Target, a heavy-metal-associated domain protein: MTEKTTLVINDMTCNHCVGTVRKAIEDALPGAQVDVDLATHRVSFTGDRSKAEDAIREAGYTPEAA

Starting binder, an antibody Fv with heavy and light variable domains: VH: EVQLLESGGGLVQPGGSLRLSCAASGLTIDETGSTWVRQAPGKGLEWVSGISRDTGLTYYADSVKGRFTISRDNSKNTLYLQMNSLRAEDTAVYYCAKRNDVTGALLYWGQGTLVTVSS VL: DIQMTQSPSSLSASVGDRVTITCRSSQGIIIKLAWYQQKPEKAPQSLIYAASNLQSGVPSRFSGSGSGTDFTLTISNLQPEDFATYYCQQLFGLPKTFGGGTKVEIK

A model of the two together, with the target as the first chain:
Amino acid sequence: MTEKTTLVINDMTCNHCVGTVRKAIEDALPGAQVDVDLATHRVSFTGDRSKAEDAIREAGYTPEAA
Amino acid sequence: EVQLLESGGGLVQPGGSLRLSCAASGLTIDETGSTWVRQAPGKGLEWVSGISRDTGLTYYADSVKGRFTISRDNSKNTLYLQMNSLRAEDTAVYYCAKRNDVTGALLYWGQGTLVTVSS
Amino acid sequence: DIQMTQSPSSLSASVGDRVTITCRSSQGIIIKLAWYQQKPEKAPQSLIYAASNLQSGVPSRFSGSGSGTDFTLTISNLQPEDFATYYCQQLFGLPKTFGGGTKVEIK
Repeated sequence: MTEKTTLVINDMTCNHCVGTVRKAIEDALPGAQVDVDLATHRVSFTGDRSKAEDAIREAGYTPEAA
Repeated sequence: EVQLLESGGGLVQPGGSLRLSCAASGLTIDETGSTWVRQAPGKGLEWVSGISRDTGLTYYADSVKGRFTISRDNSKNTLYLQMNSLRAEDTAVYYCAKRNDVTGALLYWGQGTLVTVSS
Repeated sequence: DIQMTQSPSSLSASVGDRVTITCRSSQGIIIKLAWYQQKPEKAPQSLIYAASNLQSGVPSRFSGSGSGTDFTLTISNLQPEDFATYYCQQLFGLPKTFGGGTKVEIK
């Protein structure tokens, strides 16, 4: 079972934001499983946390530890 | 005090190459995301390329993709832009800039270095 | 790419005037917009972030507003040092595109 990392992204507040964050992680981590929960401002994914955090920041969002 | 100093600009023929450098002081080059922005004479600002702070993910405008390579050397605290296959439309002042990672805005800017691509 | 359209491209104003510059995005960007001021032969300087928040050290006569697709920069009581070119930049998506600029000239 592949372990997922969860981050909080408080400035992810709309459906376009969800799409942008998902794409940023998927582009940085090809093949990652990515789940986004807009209601709780959380994203969970498989793969390298540091790359995902970098990609989220480059997309214009602020990731925080859950 | 944060300072960014670009160098490596000059006159080059179409098809030629240049490498721009941006020496940083007052912060480490990987502390925030780094960006190259250019401005053609008398024209507006154009985002060219970015490199992420920790893992070095790279991003390019379509106009330069495949021709330009952004990189950094943490031991020299320096950001680079390798420019290959230069064209007349690449003529511009090139600025390096450092992003505030919370706001996304480009907070620190260098003075710029001029690249002229002309026969 | 997200296109950023600034208007006007230039304007003439007198010291003491109130001026308004607009920036429109080709899609919703929430409030992920920054404004920069650039004086001739100088690098740009950060002015406003997140559409409406003044960068540290920026005079209170500058203000930003808007969300979604329509944004404004307002300069109240225009001062001689405010004659410059102003750029918006969207921070919602890559590439991080700029508007075309608005040159504010002395009348």

The site centered on the helical stretch of the target from S50 to A59, which presented the charged side chains of D54, R57 and E58. It continued through the loop at G60 to T62 into a neighboring patch containing D11, C14, H16 and C17. The heavy chain covered the charged helix, while the light chain reached the end of that helix, the loop and the patch.

Binder residues are labeled heavy or light, and numbering runs sequentially along each chain. All structures and changes in binding described here were computed, and none was measured.

## Variant 1: heavy T32→S and D54→G

Heavy T32, in CDR-H1, had no consistent contact with the target. Heavy D54, in CDR-H2, formed a salt bridge with target R57 and a backbone hydrogen bond to target D54, although the two aspartates also brought like charges close together.

The pair of substitutions came out about level in the prediction, and the starting sequence remained the working design. The serine made no regular contact, and the glycine only grazed target D54. Nearby, heavy S52 lost its hydrogen bond to target D54, while heavy L57 gained packing against target A28, among other shifts. Losing the salt bridge may have been offset by relieving the repulsion between the aspartates.

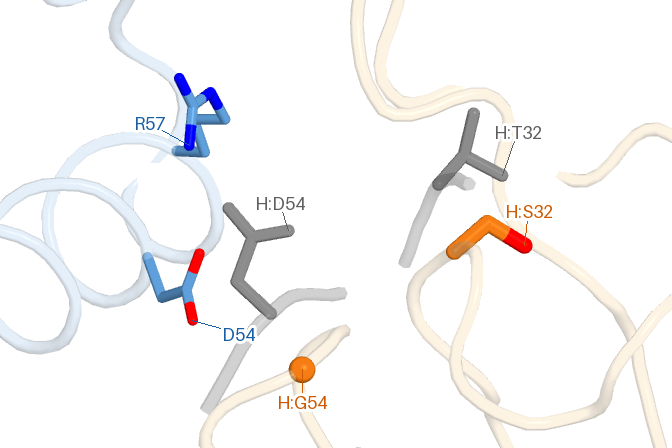
Heavy D54→G and T32→S with target D54 and R57, showing old side chains in gray, new ones in orange and target residues in blue. Each close-up shows one of several predicted models, with close polar atoms joined by dashes; some don't hold up in repeat predictions, and the text doesn't count them.

## Variant 2: light I30→N

Light I30, in CDR-L1, lay against target C17. With asparagine in its place, the variant was expected to be a weaker binder and was not kept.

No reliable pose emerged, so the new contacts were unknown. Asparagine is close to isoleucine in size but polar, and it probably made a poorer partner for the largely nonpolar cysteine side chain.

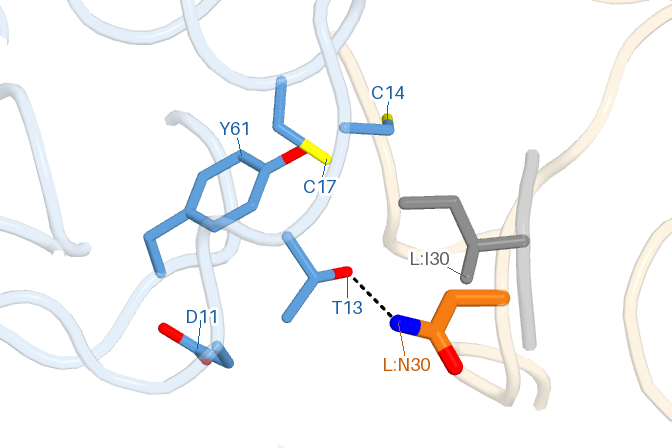
Light I30→N with target D11, T13, C14, C17 and Y61.

## Variant 3: light L94→Y

Light L94, in CDR-L3, made only glancing contact with target E58. Replacing it with tyrosine was computed to be strongly unfavorable.

The complex could not be modelled with confidence, and the leucine's slight contact did not explain so large an effect. One possibility was that the larger ring disturbed the shape of CDR-L3 or its fit against the heavy chain.

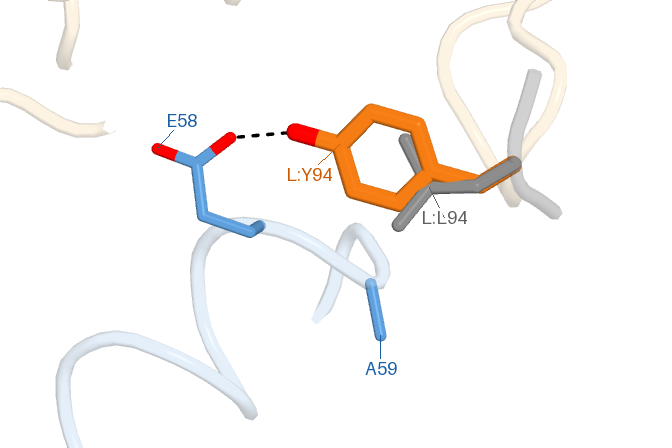
Light L94→Y with target E58 and A59.

## Variant 4: heavy T55→L and Y59→L

Both positions lay in CDR-H2. Heavy T55 rested against target S50, K51 and D54, and hydrogen-bonded to that aspartate through both backbone and side chain. Heavy Y59 lay against target E58.

This variant came out far behind in the prediction, with no dependable placement on the target. Leucine cannot supply threonine's hydroxyl or tyrosine's flat ring, and two purely nonpolar side chains plausibly suited this charged surface poorly. The loss could not be assigned to either substitution alone.

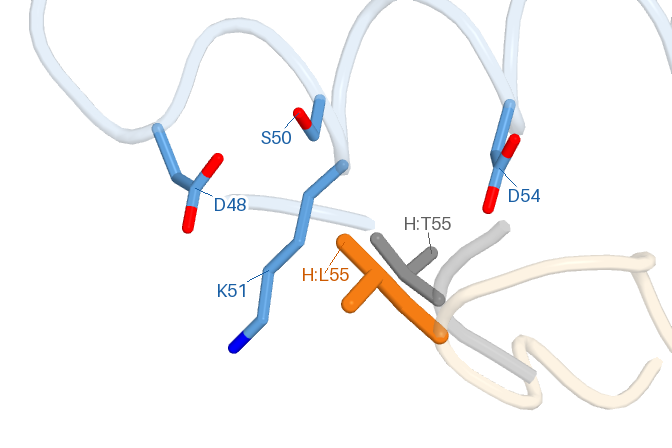
Heavy T55→L with target D48, S50, K51 and D54.

## Variant 5: heavy L57→R

Heavy L57, also in CDR-H2, was packed against target D54 and A55. The arginine variant was expected to be a much weaker binder.

Its binding geometry was uncertain. Although target D54 offered a possible charge partner, the leucine also covered the small nonpolar side chain of target A55. A long, charged residue may have been hard to accommodate there, particularly with target K51 nearby.

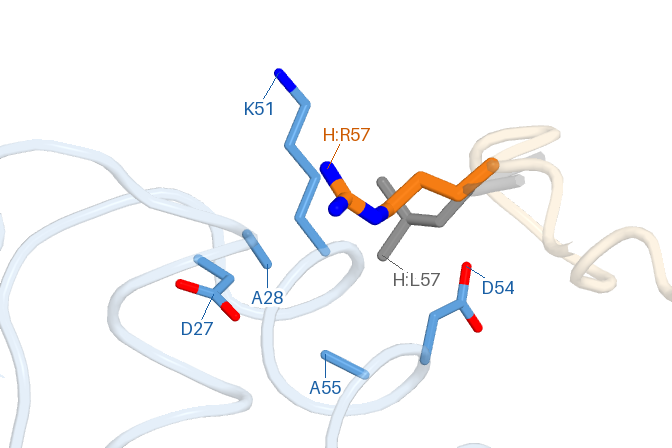
Heavy L57→R with target D27, A28, K51, D54 and A55.

## Variant 6: heavy D101→W and light I30→Y

Heavy D101, in CDR-H3, leaned on target R57, and light I30 contacted target C17. Together, the two aromatic substitutions were computed to be highly unfavorable.

There was no trustworthy pose from which to read new contacts. Either ring could have crowded the interface, and the tryptophan also removed a negative charge beside target R57. These effects could not be separated.

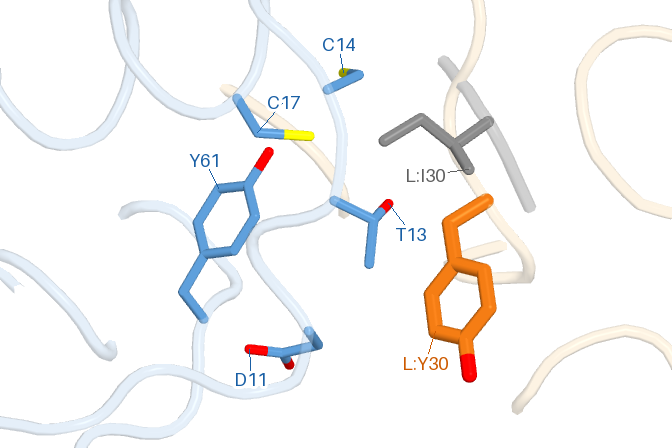
Light I30→Y with target D11, T13, C14, C17 and Y61.

## Variant 7: light K32→N

Light K32, in CDR-L1, formed a salt bridge with target D11, donated a hydrogen bond to the backbone of target G60 and lay along target Y61. Asparagine put the variant far behind the working design in the prediction.

The model gave no settled arrangement for the complex. A short, neutral side chain could not keep the salt bridge and probably could not reach the target backbone either.

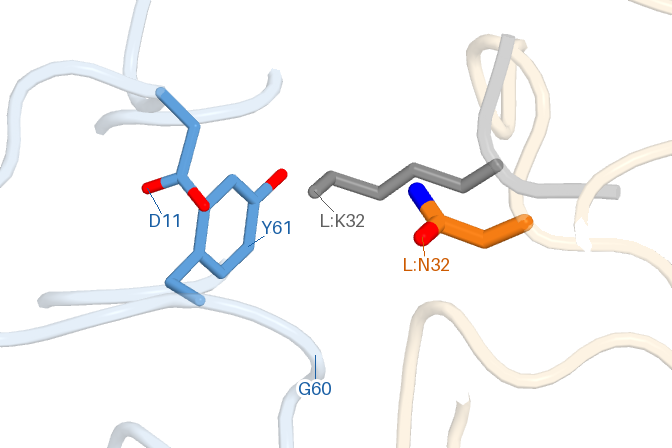
Light K32→N with target D11, G60 and Y61.

## Variant 8: light K32→W

The same lysine, which linked target D11, G60 and Y61, was next replaced with tryptophan. This variant was also expected to be a far weaker binder, and its pose was unreliable.

Tryptophan could in principle pack against a tyrosine, but it offers no positive charge to an aspartate. Since both a small polar residue and a large aromatic one fared badly, the position seemed to depend on lysine's combination of charge, reach and flexibility.

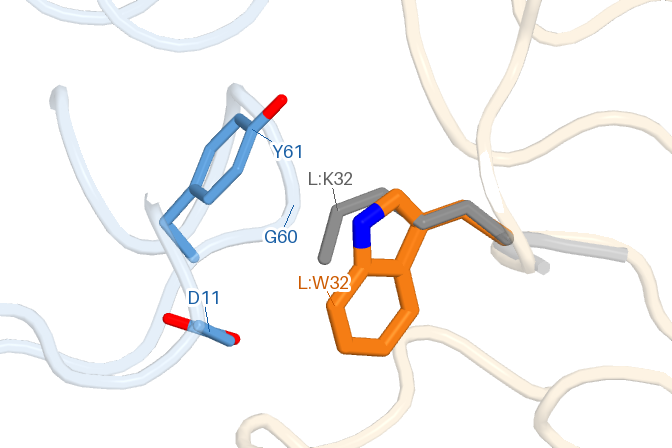
Light K32→W, laid onto the earlier design's pose, with target D11, G60 and Y61.

## Variant 9: heavy V102→E

Heavy V102, in CDR-H3, sat at the edge of the interface and just brushed target T62. The glutamate variant came out ahead in the prediction and became the working design.

The new side chain likewise only brushed target T62, so the contacts did not explain the gain. A polar residue may simply have suited this peripheral position better than a hydrophobic one.

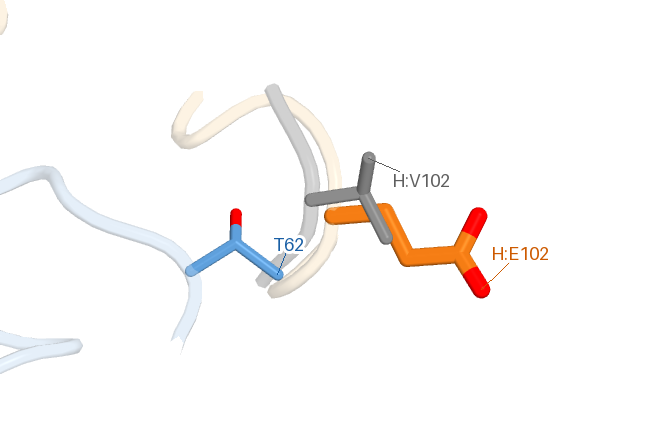
Heavy V102→E with target T62.

## Variant 10: heavy R53→S and D54→F

In CDR-H2, heavy R53 lay against target R57 despite their shared positive charge. Heavy D54 paired with that same target arginine and made a backbone hydrogen bond to target D54. The double substitution was computed to be very unfavorable and was dropped.

No convincing pose was obtained. Glycine had been tolerated at heavy position 54 in variant 1, so the missing salt bridge was unlikely to be the whole cause. The bulk of phenylalanine, the loss of packing by heavy R53, or both were more plausible.

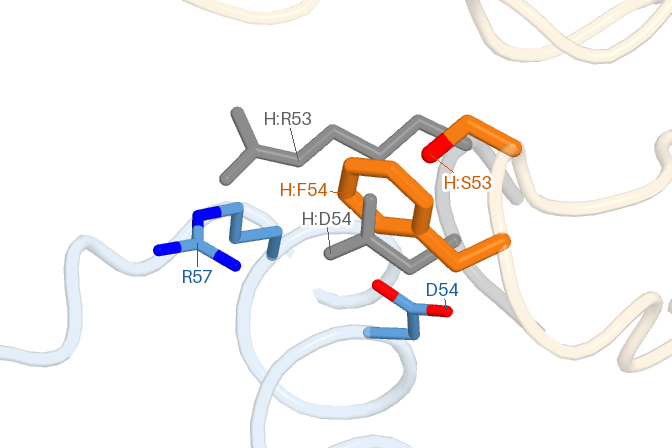
Heavy D54→F and R53→S with target D54 and R57.

## Variant 11: heavy R99→Y

Heavy R99, in CDR-H3, formed a salt bridge with target E58. With tyrosine there, the design fell far behind in the prediction.

The variant could not be placed reliably on the target. Heavy S52 and Y59 also closed around target E58, so removing the arginine may have left a partly enclosed carboxylate without its charge partner.

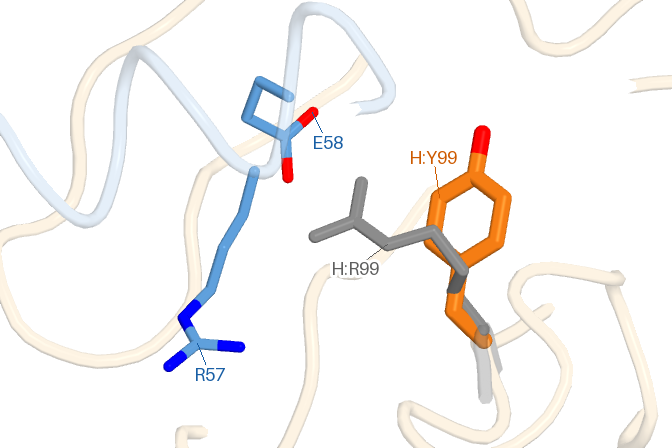
Heavy R99→Y with target R57 and E58.

## Variant 12: light L94→A

Light L94, still only in marginal contact with target E58, was shortened to alanine. The result was expected to be a much weaker binder, and no clear pose accompanied it.

Both enlarging and shrinking this residue had now been costly. Direct contacts explained neither result, which suggested that leucine filled a space that helped hold CDR-L3 in position.

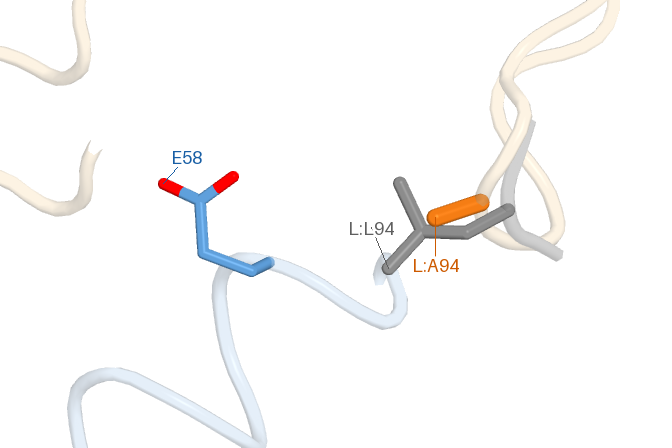
Light L94→A with target E58.

## Variant 13: light L91→Y and F92→D

These residues were neighbors in CDR-L3. Light L91 skimmed target A59 and G60, while light F92 rested against target H16 and C17. The variant came out far ahead in the prediction, and both substitutions joined heavy E102 in the working design.

Light D92 formed hydrogen bonds to target H16 and Y61 and also packed against that tyrosine. Light Y91 remained in slight contact with target A59 and G60. Elsewhere, new packing appeared between heavy L57 and target K51, heavy R99 and target R57, and light K32 and target G60. Light K96 lost its hydrogen bond to the backbone of target A59.

Histidine and tyrosine can both donate hydrogen bonds to a carboxylate, which may explain why aspartate suited this patch. The substitutions were not tested separately, however, and light Y91 could have contributed by adjusting the loop.

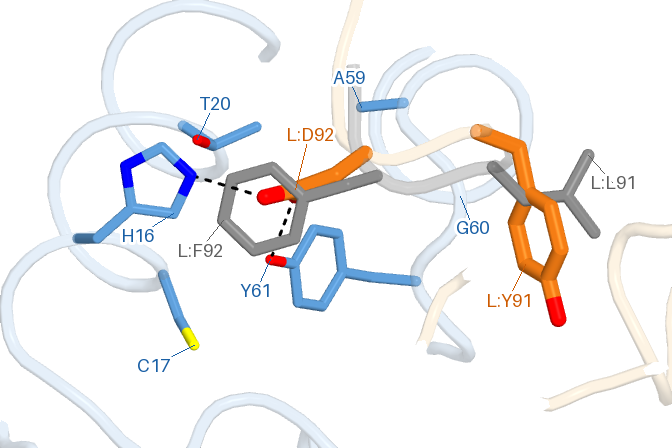
Light F92→D and L91→Y with target H16, C17, T20, A59, G60 and Y61.

## Variant 14: heavy G56→M and light I30→F

Heavy G56, in CDR-H2, scarcely reached target D54, and light I30 now lay against both target C14 and C17. This combination was computed to be unfavorable and was not carried forward.

The phenylalanine contacted the same cysteines, and the methionine remained marginal. Heavy R99 gained a hydrogen bond to the backbone of target R57, while light K32 lost its packing against target G60. These shifts gave no clear explanation. Replacing glycine may have strained the CDR-H2 turn, or the ring may have fitted less well than isoleucine.

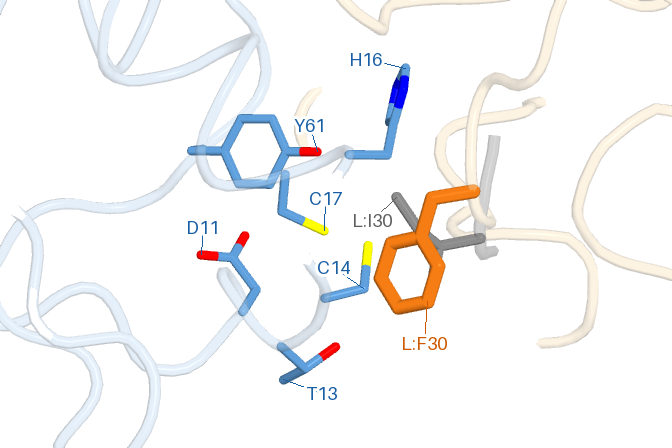
Light I30→F with target D11, T13, C14, H16, C17 and Y61.

## Variant 15: heavy E102→T

Heavy E102, lightly touching target T62, was changed to threonine. Predicted binding was essentially unchanged, and the working design kept glutamate.

The threonine had no persistent target contact, and heavy R99 lost its packing against target R57. Because a neutral polar residue did about as well, the earlier gain over valine seemed more likely to reflect polarity than negative charge.

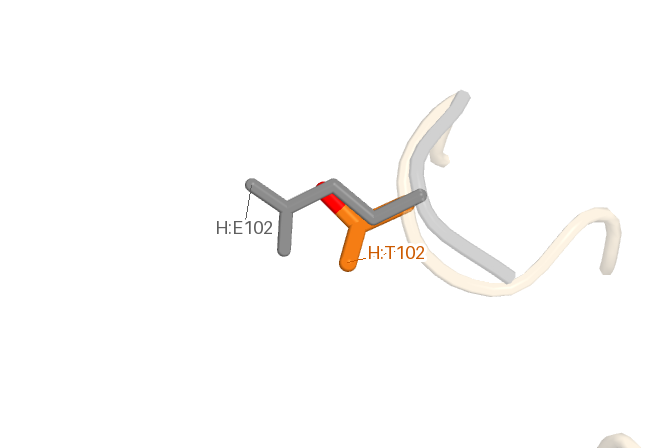
Heavy E102→T, with no target residue close enough to be drawn.

## Variant 16: heavy S52→G

Heavy S52, in CDR-H2, hydrogen-bonded to target D54 and fitted against target D54 and E58. The glycine variant was expected to be a much weaker binder and was set aside.

Glycine retained only a faint contact with target D54. Heavy L57 also lost its packing against target A55, and heavy D54 came close to the like charge of target E53. The serine hydroxyl probably helped anchor the loop, although variant 1 had lost the same hydrogen bond without a net penalty. Lost packing and added flexibility may therefore have mattered too.

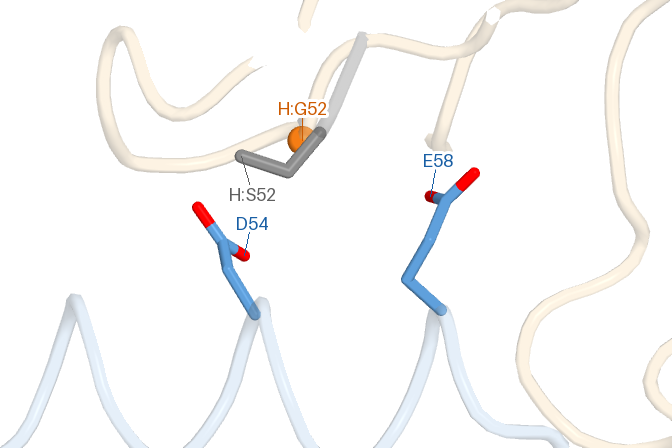
Heavy S52→G with target D54 and E58.

## The final design

The best design was variant 13, which carried heavy V102→E, light L91→Y and light F92→D. It was expected to be a far stronger binder than the starting antibody, and its interface was modelled with confidence.

Final sequence: VH: EVQLLESGGGLVQPGGSLRLSCAASGLTIDETGSTWVRQAPGKGLEWVSGISRDTGLTYYADSVKGRFTISRDNSKNTLYLQMNSLRAEDTAVYYCAKRNDETGALLYWGQGTLVTVSS VL: DIQMTQSPSSLSASVGDRVTITCRSSQGIIIKLAWYQQKPEKAPQSLIYAASNLQSGVPSRFSGSGSGTDFTLTISNLQPEDFATYYCQQYDGLPKTFGGGTKVEIK

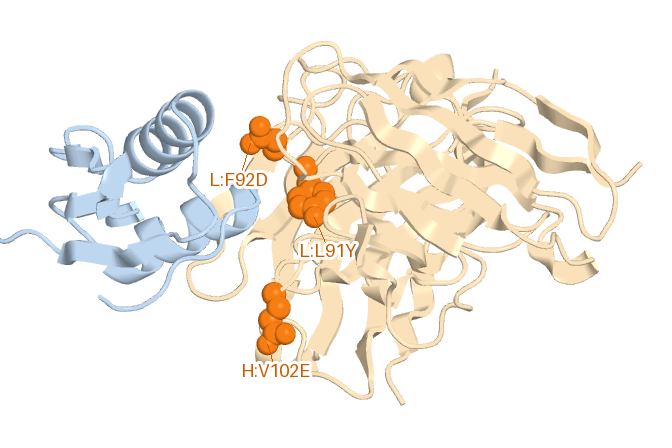
The whole final complex, with the target in pale blue, the binder in pale orange and the side chains that differ from the start as orange spheres.

## What the predictions favored

Along the charged helix, the predictions favored small hydroxyl-bearing residues at heavy 52 and 55 facing target D54, leucine at heavy 57 over target K51 and A55, and arginine at heavy 99 paired with target E58. Heavy Y59 flanked that glutamate, though it and heavy T55 were only tested together.

On the light chain, they favored lysine at 32 to span target D11, G60 and Y61, and isoleucine at 30 beside the target cysteines. The largest predicted gain came from aspartate at light 92, accepting hydrogen bonds from target H16 and Y61, together with tyrosine at light 91. Light G93 and K96, neither of which was varied, held the target backbone at A59 and E58, respectively. Despite little direct contact, leucine was preferred at light 94 and a polar residue at heavy 102.

The predictions argued against removing the positive charges at light 32 and heavy 99, placing arginine at heavy 57, or reducing heavy 52 to glycine. Variants with aromatic residues at light 30 or 94 or at heavy 54 or 101 also fell behind, mostly in combination with another substitution. Overall, the modelled site favored well-matched charges and hydrogen bonds, supported by compact nonpolar packing, over added bulk.